A hydrophobic patch ringed by charges poses a double problem: a binder has to cover the nonpolar side chains closely while offering partners to the charged ones beside them. The site on this RXLR effector family protein from Phytophthora infestans was of that kind, and the starting binder was a helical miniprotein of 63 residues. All structures and binding outcomes described here were predicted by computation, not measured.

Target sequence: MINATPAYKKTYSAFERLGLKTENGVFGTTALKIWADKVRVLNPANAGSIMLKILLKRFDEFKMARYIEASKFSSQSESIAKDLREALFTKWKNAGIQPSFIKSKLARRPKPPHPHLGGNNDEKIVKAYTNFLQHG

Starting binder: MSEEAKRFIRELRELKKVFKGDKKMLAIVKFLIDAVREGDIDISFLRSVIKELRAEAEKRKKQ

Structure prediction before any mutation:
């Protein structure tokens, strides 16, 4: 548990200072990229899990999964998305969550407007998690 | 502080003027100024971010 460390506190402070706590559309923003860079500098071994922990204090976990899947369209977004997806899937795996549970939770969330990303992101999330459980 | 860092701070201060009244962009620019002063940011990454901010600033000048 690293919530009380100076690095974690600095990381959370940066999240607040960059306005990410109150920002409605946080993903794909310059502020998120700056924050992710700071997180990686301060927490090189655990950046993905720390980013996820802080983001989940503000954002719904299953909507987060949708955004993570959508964010792989740019090289900078892709790196952030990869780290967050590994952290999220590890969290789900350690909690014993099955792919069918993820599918049902996604189906119960309002569907996003079909952004440039297509309407099948939920299926891609479930498939990716299933593969994660089989291959690590 | 290096001469390159001083140049980045000058650029960021100019961007503050362009983004006057935009709380979100001002928070970003202020954060970056502090990061440069503290030596807490990779210079290559900073250059990339400043390029993005300057592109947004140019876009707003053409309104």
């Amino acid at each position: 548990m690293i919530n009380a460390t100076p690095a974690y506190k600095k990381t959370y402070s940066a999240f607040e200072r960059l306005g990410l706590k109150t920002e409605n559309g946080v993903f794909g923003t310059t502020a998120l990229k700056i924050w992710a860079d700071k997180v990686r500098v301060l927490n090189p071994a655990n950046a993905g899990s720390i980013m996820l922990k802080i983001l989940l204090k503000r954002f719904d976990e299953f909507k987060m999964a949708r955004y993570i899947e959508a964010s792989k369209f740019s090289s900078q977004s892709e790196s952030i998305a990869k780290d967050l997806r590994e952290a999220l899937f590890t969290k789900w795996k350690n909690a014993g969550i099955q792919p069918s549970f993820i599918k049902s939770k996604l189906a119960r969330r309002p569907k996003p407007p079909h952004p440039h990303l297509g309407g099948n992101n939920d299926e891609k999330i479930v498939k990716a998690y299933t593969n994660f459980l089989q291959h690590g | 502080m290096s001469e390159e860092a001083k140049r980045f701070i000058r650029e960021l201060r100019e961007l503050k003027k362009v983004f006057k009244g935009d709380k979100k962009m001002l928070a970003i620019v202020k954060f970056l100024i502090d990061a440069v002063r503290e030596g807490d940011i990779d210079i290559s990454f900073l250059r990339s971010v400043i390029k993005e901010l300057r592109a947004e600033a140019e876009k707003r000048k053409k309104q």

In the starting model, binder helix 2 laid Ile28, Phe31 and Leu32 across a patch formed by target Ala14, Leu18, Ala31 and Ile34, and helix 3 added Phe45 and Val49. Around the rim, binder Lys24, Asp34, Asp40 and Glu52 formed salt bridges with target Glu23, Arg17, Lys38 and Lys33, respectively. Each mutant was compared with the parent sequence, meaning the best design up to that point.

## Mutant 1: positions 27 and 52

Predicted binding was weaker with p.Ala27Asp + p.Glu52Tyr. Glu52, on binder helix 3, had hydrogen-bonded to target Thr30 and paired with Lys33, whereas tyrosine merely rested against Thr30. Binder position 27 only grazed target Arg17 with either side chain. The lost polar bonds probably mattered, as may a new approach of like charges between binder Asp42 and target Asp37.

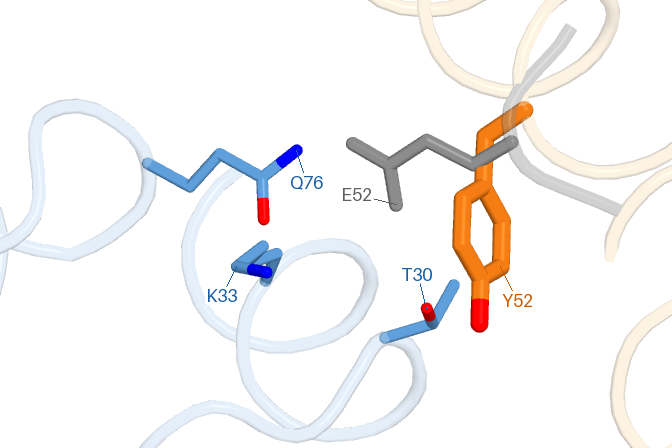
The p.Glu52Tyr site, with the old side chain in gray, the new one in orange, and target Thr30, Lys33 and Gln76 in blue. In every panel, a dashed line is a polar contact in that particular model; some don't hold up in repeat predictions, and the text doesn't count them.

## Mutant 2: positions 32 and 34

The pair p.Leu32Lys + p.Asp34Tyr gave a large predicted loss. No reliable bound structure emerged, so any explanation rests on the parent sequence. Lysine put a charge where leucine had covered target Ile34, and tyrosine removed the carboxylate paired with target Arg17. Either could have been costly.

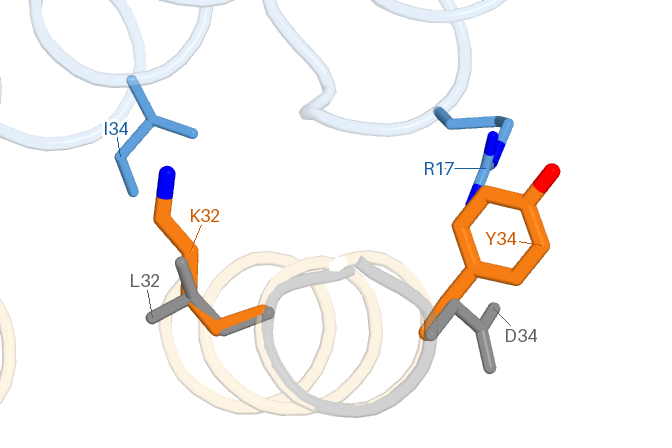
Mutations p.Leu32Lys + p.Asp34Tyr, superposed on the parent complex, beside target Arg17 and Ile34.

## Mutant 3: positions 48 and 49

With p.Ser48Trp + p.Val49Pro, the binder came out far behind in the prediction and could not be placed with confidence. Ser48 had made no lasting contact, but Val49 had leaned on target Ile34. Proline lacks the amide hydrogen that a helical backbone uses, so it may have distorted binder helix 3, although the bulky tryptophan could also have interfered.

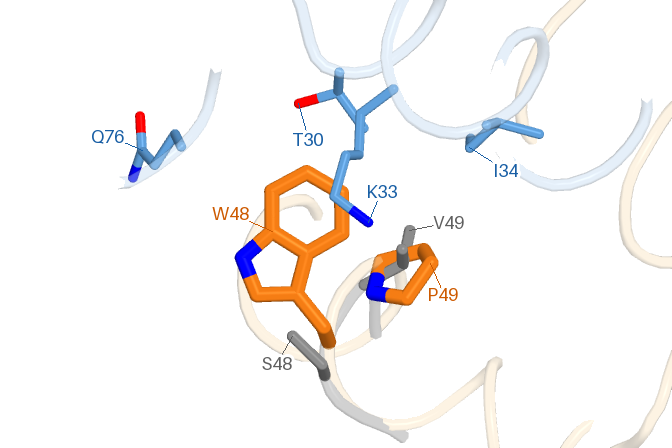
Mutations p.Ser48Trp + p.Val49Pro with target Thr30, Lys33, Ile34 and Gln76.

## Mutant 4: positions 28 and 52

The mutant p.Ile28Met + p.Glu52Tyr was expected to be a much weaker binder, and its placement was uncertain. Ile28 had contacted target Ala31, and Glu52 had engaged target Thr30 and Lys33. Because mutant 1 had still docked with Tyr52, suspicion fell on the longer, more flexible methionine, though it was not tested alone.

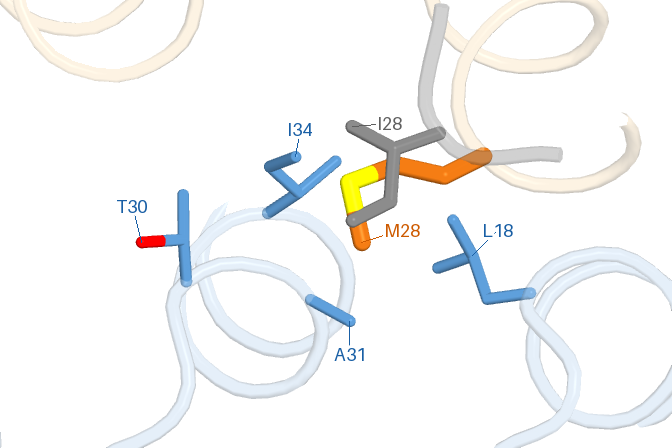
The p.Ile28Met site among target Leu18, Thr30, Ala31 and Ile34.

## Mutant 5: positions 28 and 32

The predicted effect of p.Ile28Thr + p.Leu32His was strongly negative, with no dependable model of the complex. These binder residues, a helical turn apart, had covered target Ala31 and Ile34. More polar replacements presumably suited that surface poorly, since those target side chains offer no hydrogen bonds in exchange for displaced water.

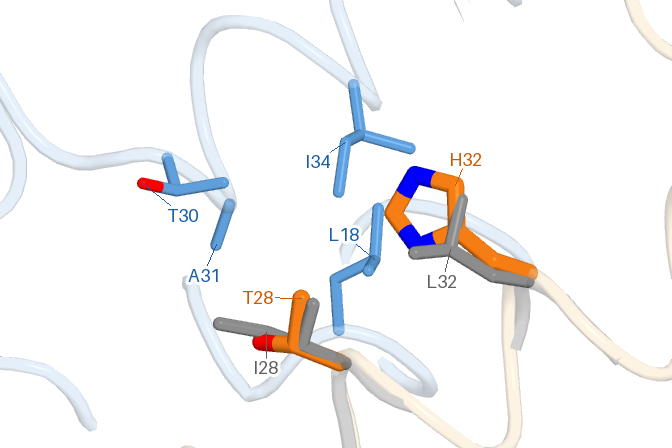
Mutations p.Ile28Thr + p.Leu32His, overlaid on the parent complex, with target Leu18, Thr30, Ala31 and Ile34.

## Mutant 6: positions 28 and 32

For p.Ile28Leu + p.Leu32Gln, predicted binding was far weaker, and the binding geometry was unresolved. Leucine kept binder position 28 hydrophobic while moving its branch point. Glutamine was the larger chemical change, bringing an amide to the position facing target Ile34, and so seemed the likelier cause.

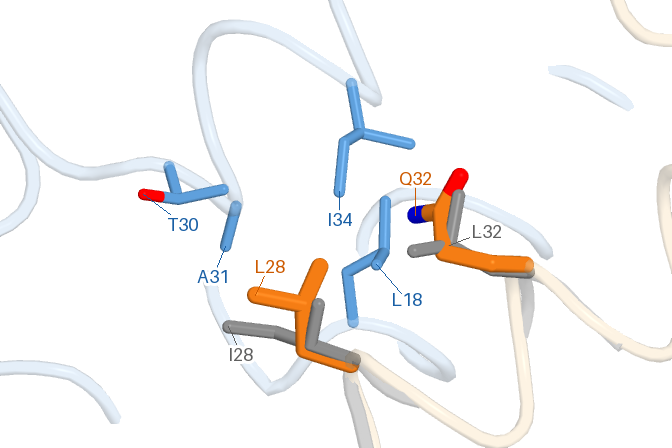
Mutations p.Ile28Leu + p.Leu32Gln, superposed on the parent complex, near target Leu18, Thr30, Ala31 and Ile34.

## Mutant 7: positions 31 and 49

The pair p.Phe31Val + p.Val49Tyr gave a predicted gain. Val31 kept phenylalanine's contacts with target Arg17 and Leu18 but gave up Ala14, Ile34 and Lys38. Where Val49 had reached only target Ile34, Tyr49 lay against Lys33, Ile34 and Asp37, hydrogen-bonding to Asp37 and the Lys33 backbone. A ring tipped with a hydroxyl plausibly suited this mixed surface, though neither mutation was isolated. Elsewhere, binder Ile28 reached target Leu18, binder Asp40 gained target Lys10 and Leu42, and binder Phe45 left target Ile34. Both mutations entered the parent sequence.

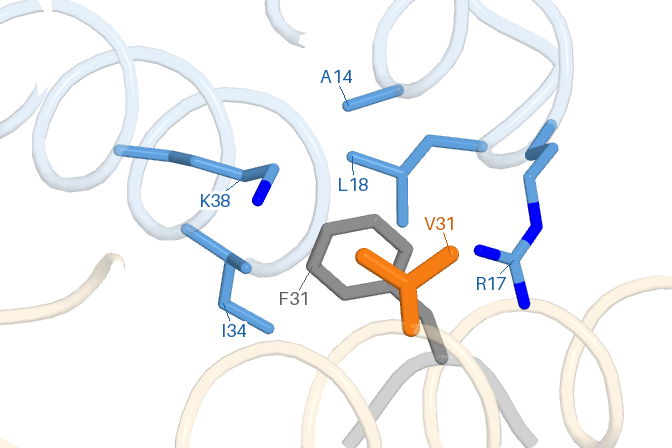
The p.Phe31Val site with target Ala14, Arg17, Leu18, Ile34 and Lys38.

## Mutant 8: positions 35 and 45

With p.Ala35Ser + p.Phe45Ile, the binder came out ahead in the prediction. Ala35 and Phe45 had only brushed target Lys38 and Asp37, respectively; now serine hydrogen-bonded to Lys38 and isoleucine settled against Asp37. Binder Val31 also reached target Lys38, and Tyr49 added contact with target Thr30 and a hydrogen bond to the Ile34 backbone. Together these apparently outweighed a lost backbone hydrogen bond from binder Asp42 to target Asp37. Both mutations were carried forward.

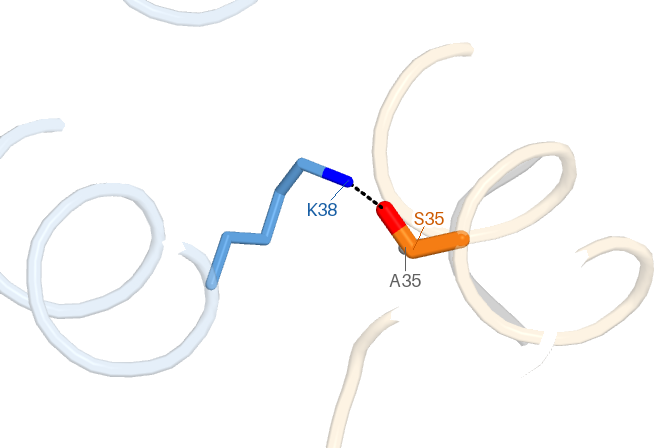
The p.Ala35Ser site beside target Lys38.

## Mutant 9: positions 32 and 35

Introducing p.Leu32Ala + p.Ser35His made predicted binding much weaker and left no trustworthy complex. Alanine was probably too short to cover target Ile34 as leucine had, and histidine may have been too large to reproduce serine's hydrogen bond to target Lys38.

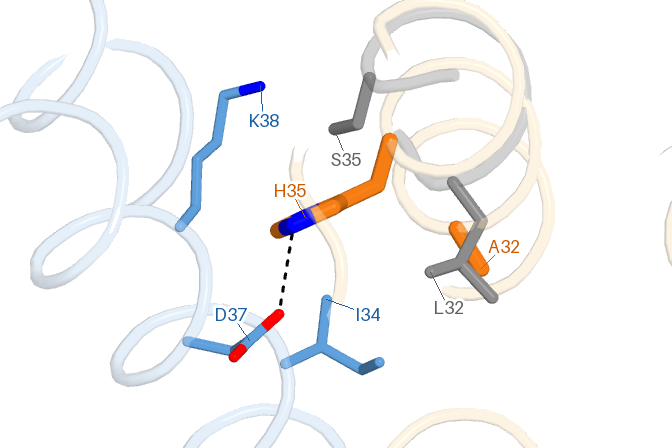
Mutations p.Leu32Ala + p.Ser35His with target Ile34, Asp37 and Lys38.

## Mutant 10: positions 31 and 45

After p.Val31Phe + p.Ile45Lys, predicted binding was essentially unchanged. Phenylalanine recovered its contacts with target Ala14 and Ile34, and Lys45 stayed against target Asp37 while adding a salt bridge to it. However, binder Tyr49 lost target Thr30 and its hydrogen bonds to the Lys33 and Ile34 backbone. Gains and losses seemed to cancel, and the parent sequence was retained.

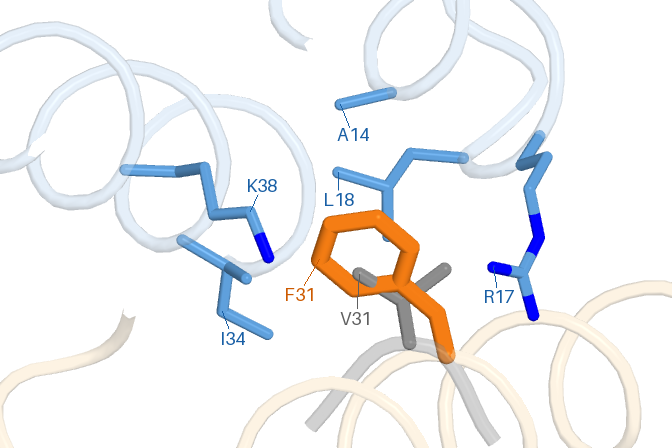
The p.Val31Phe site among target Ala14, Arg17, Leu18, Ile34 and Lys38.

## Mutant 11: positions 35 and 40

The predicted effect of p.Ser35Asn + p.Asp40Ser was negative. Both new side chains hydrogen-bonded to target Lys38, but neutral Ser40 in the binder loop could not keep aspartate's salt bridges to target Lys10 and Lys38. Binder Glu38 paired with Lys38 instead, perhaps an incomplete substitute. Binder Val31 also lost touch with that lysine, and Glu52 lost its hydrogen bond to target Thr30.

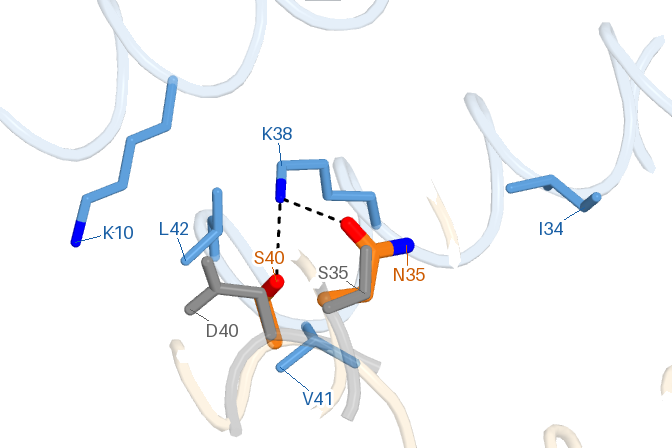
Mutations p.Ser35Asn + p.Asp40Ser with target Lys10, Ile34, Lys38, Val41 and Leu42.

## Mutant 12: positions 31 and 41

Combining p.Val31Ala + p.Ile41Phe produced a large predicted loss, without a credible docked structure. Val31 had contacted target Arg17, Leu18 and Lys38, while Ile41 in the loop had lain against target Asp37 and Lys38. Alanine may have left a gap, and the rigid phenyl ring may have crowded its neighbors.

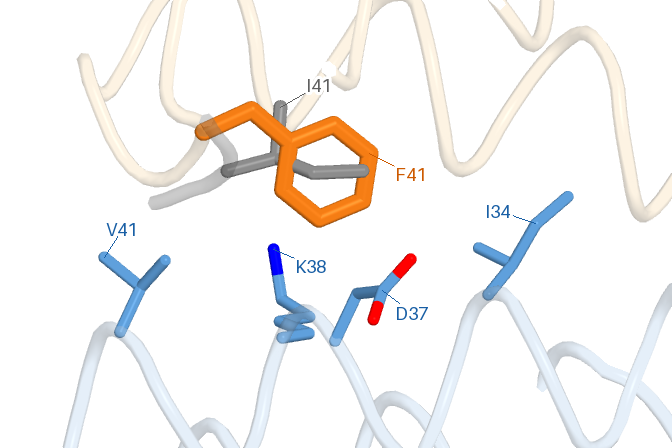
The p.Ile41Phe site near target Ile34, Asp37, Lys38 and Val41.

## Mutant 13: positions 32 and 38

The mutant p.Leu32Phe + p.Glu38Gln fell far behind in the prediction, and its orientation was uncertain. Binder Glu38 had only skimmed target Lys10, which pointed toward position 32, although the lost charge may have contributed. Packing on target Ile34 seemed to depend on shape as well as hydrophobicity.

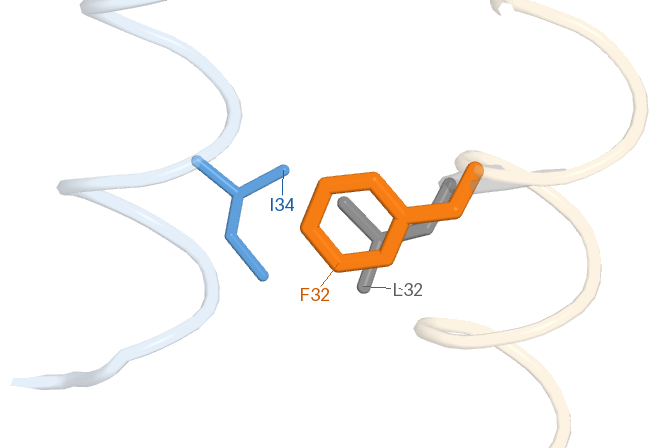
The p.Leu32Phe site beside target Ile34.

## Mutant 14: positions 31 and 39

With p.Val31Leu + p.Gly39Lys, the design was expected to be a far weaker binder. Leu31 traded target Arg17 for Ala14 while keeping Leu18 and Lys38, and binder position 39 still hardly met target Val41. These contacts did not explain so large a loss. Since the bigger phenylalanine had been tolerated at position 31, one possibility was that the loop needed glycine's backbone freedom.

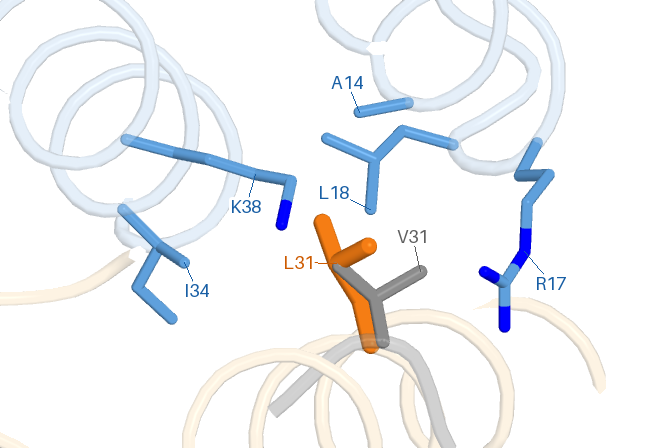
The p.Val31Leu site with target Ala14, Arg17, Leu18, Ile34 and Lys38.

## Mutant 15: positions 24 and 35

For p.Lys24Phe + p.Ser35Ala, the predicted effect was sharply negative, and no clear binding mode appeared. The mutations removed the groups that formed a salt bridge with target Glu23 and a hydrogen bond with target Lys38. Earlier parent sequences had docked with Ala35, so replacing Lys24 probably contributed substantially.

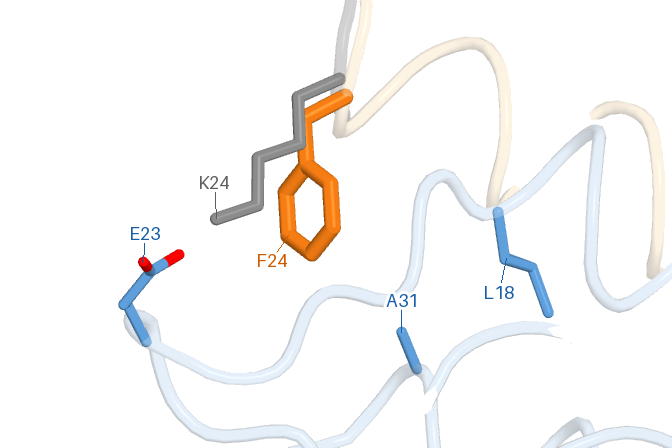
The p.Lys24Phe site near target Leu18, Glu23 and Ala31.

## Mutant 16: positions 32 and 39

The pair p.Leu32Asp + p.Gly39Ala greatly weakened predicted binding, and the complex could not be modelled reliably. Burying a carboxylate against target Ile34 would carry a heavy desolvation cost. Gly39 had made little contact with target Val41, but alanine might have strained the binder loop.

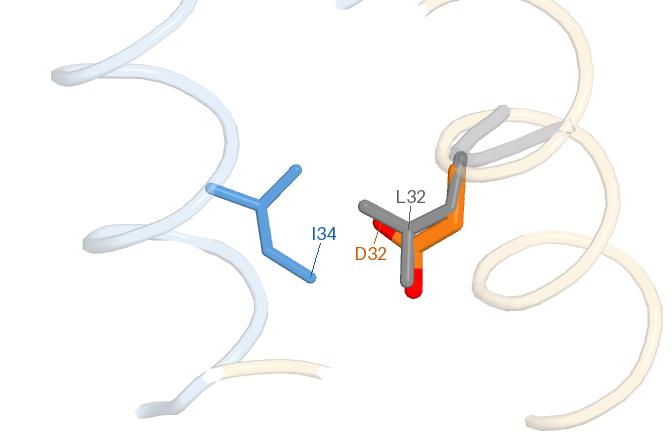
The p.Leu32Asp site, overlaid on the parent complex, beside target Ile34.

## The resulting design

The best design was mutant 8, carrying p.Phe31Val + p.Ala35Ser + p.Phe45Ile + p.Val49Tyr. Its predicted binding was far stronger than that of the starting binder, and its interface was modelled with confidence.

Final sequence: MSEEAKRFIRELRELKKVFKGDKKMLAIVKVLIDSVREGDIDISILRSYIKELRAEAEKRKKQ

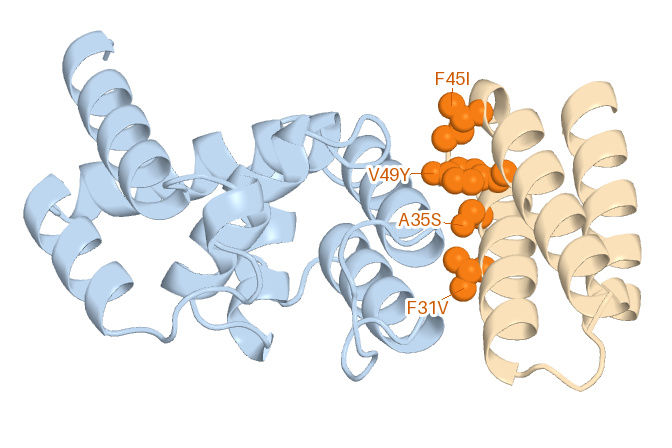
The final complex, with the target in pale blue, the binder in pale orange, and side chains that differ from the start as orange spheres.

At the center of the site, the predictions favored branched aliphatic side chains: binder Leu32 on target Ile34, and binder Ile28 and Val31 on target Leu18. Every mutant that replaced Leu32, whether with a charged, polar, small or aromatic residue, fell far behind, as did those replacing Ile28, although each carried a second mutation. Position 31 also accommodated phenylalanine.

Toward the rim, the predictions favored binder Tyr49 spanning target Thr30, Lys33, Ile34 and Asp37, a small hydrogen-bonding Ser35 facing target Lys38, and Ile41 and Ile45 against target Asp37. They also favored keeping the polar partners: binder Lys24 for target Glu23, Asp34 for target Arg17, Asp40 for target Lys10 and Lys38, and Glu52 for target Thr30. As far as paired mutations could show, the changes to avoid were polar groups on the hydrophobic patch, removal of these rim charges, proline in helix 3, and larger residues at binder loop positions 39 and 41.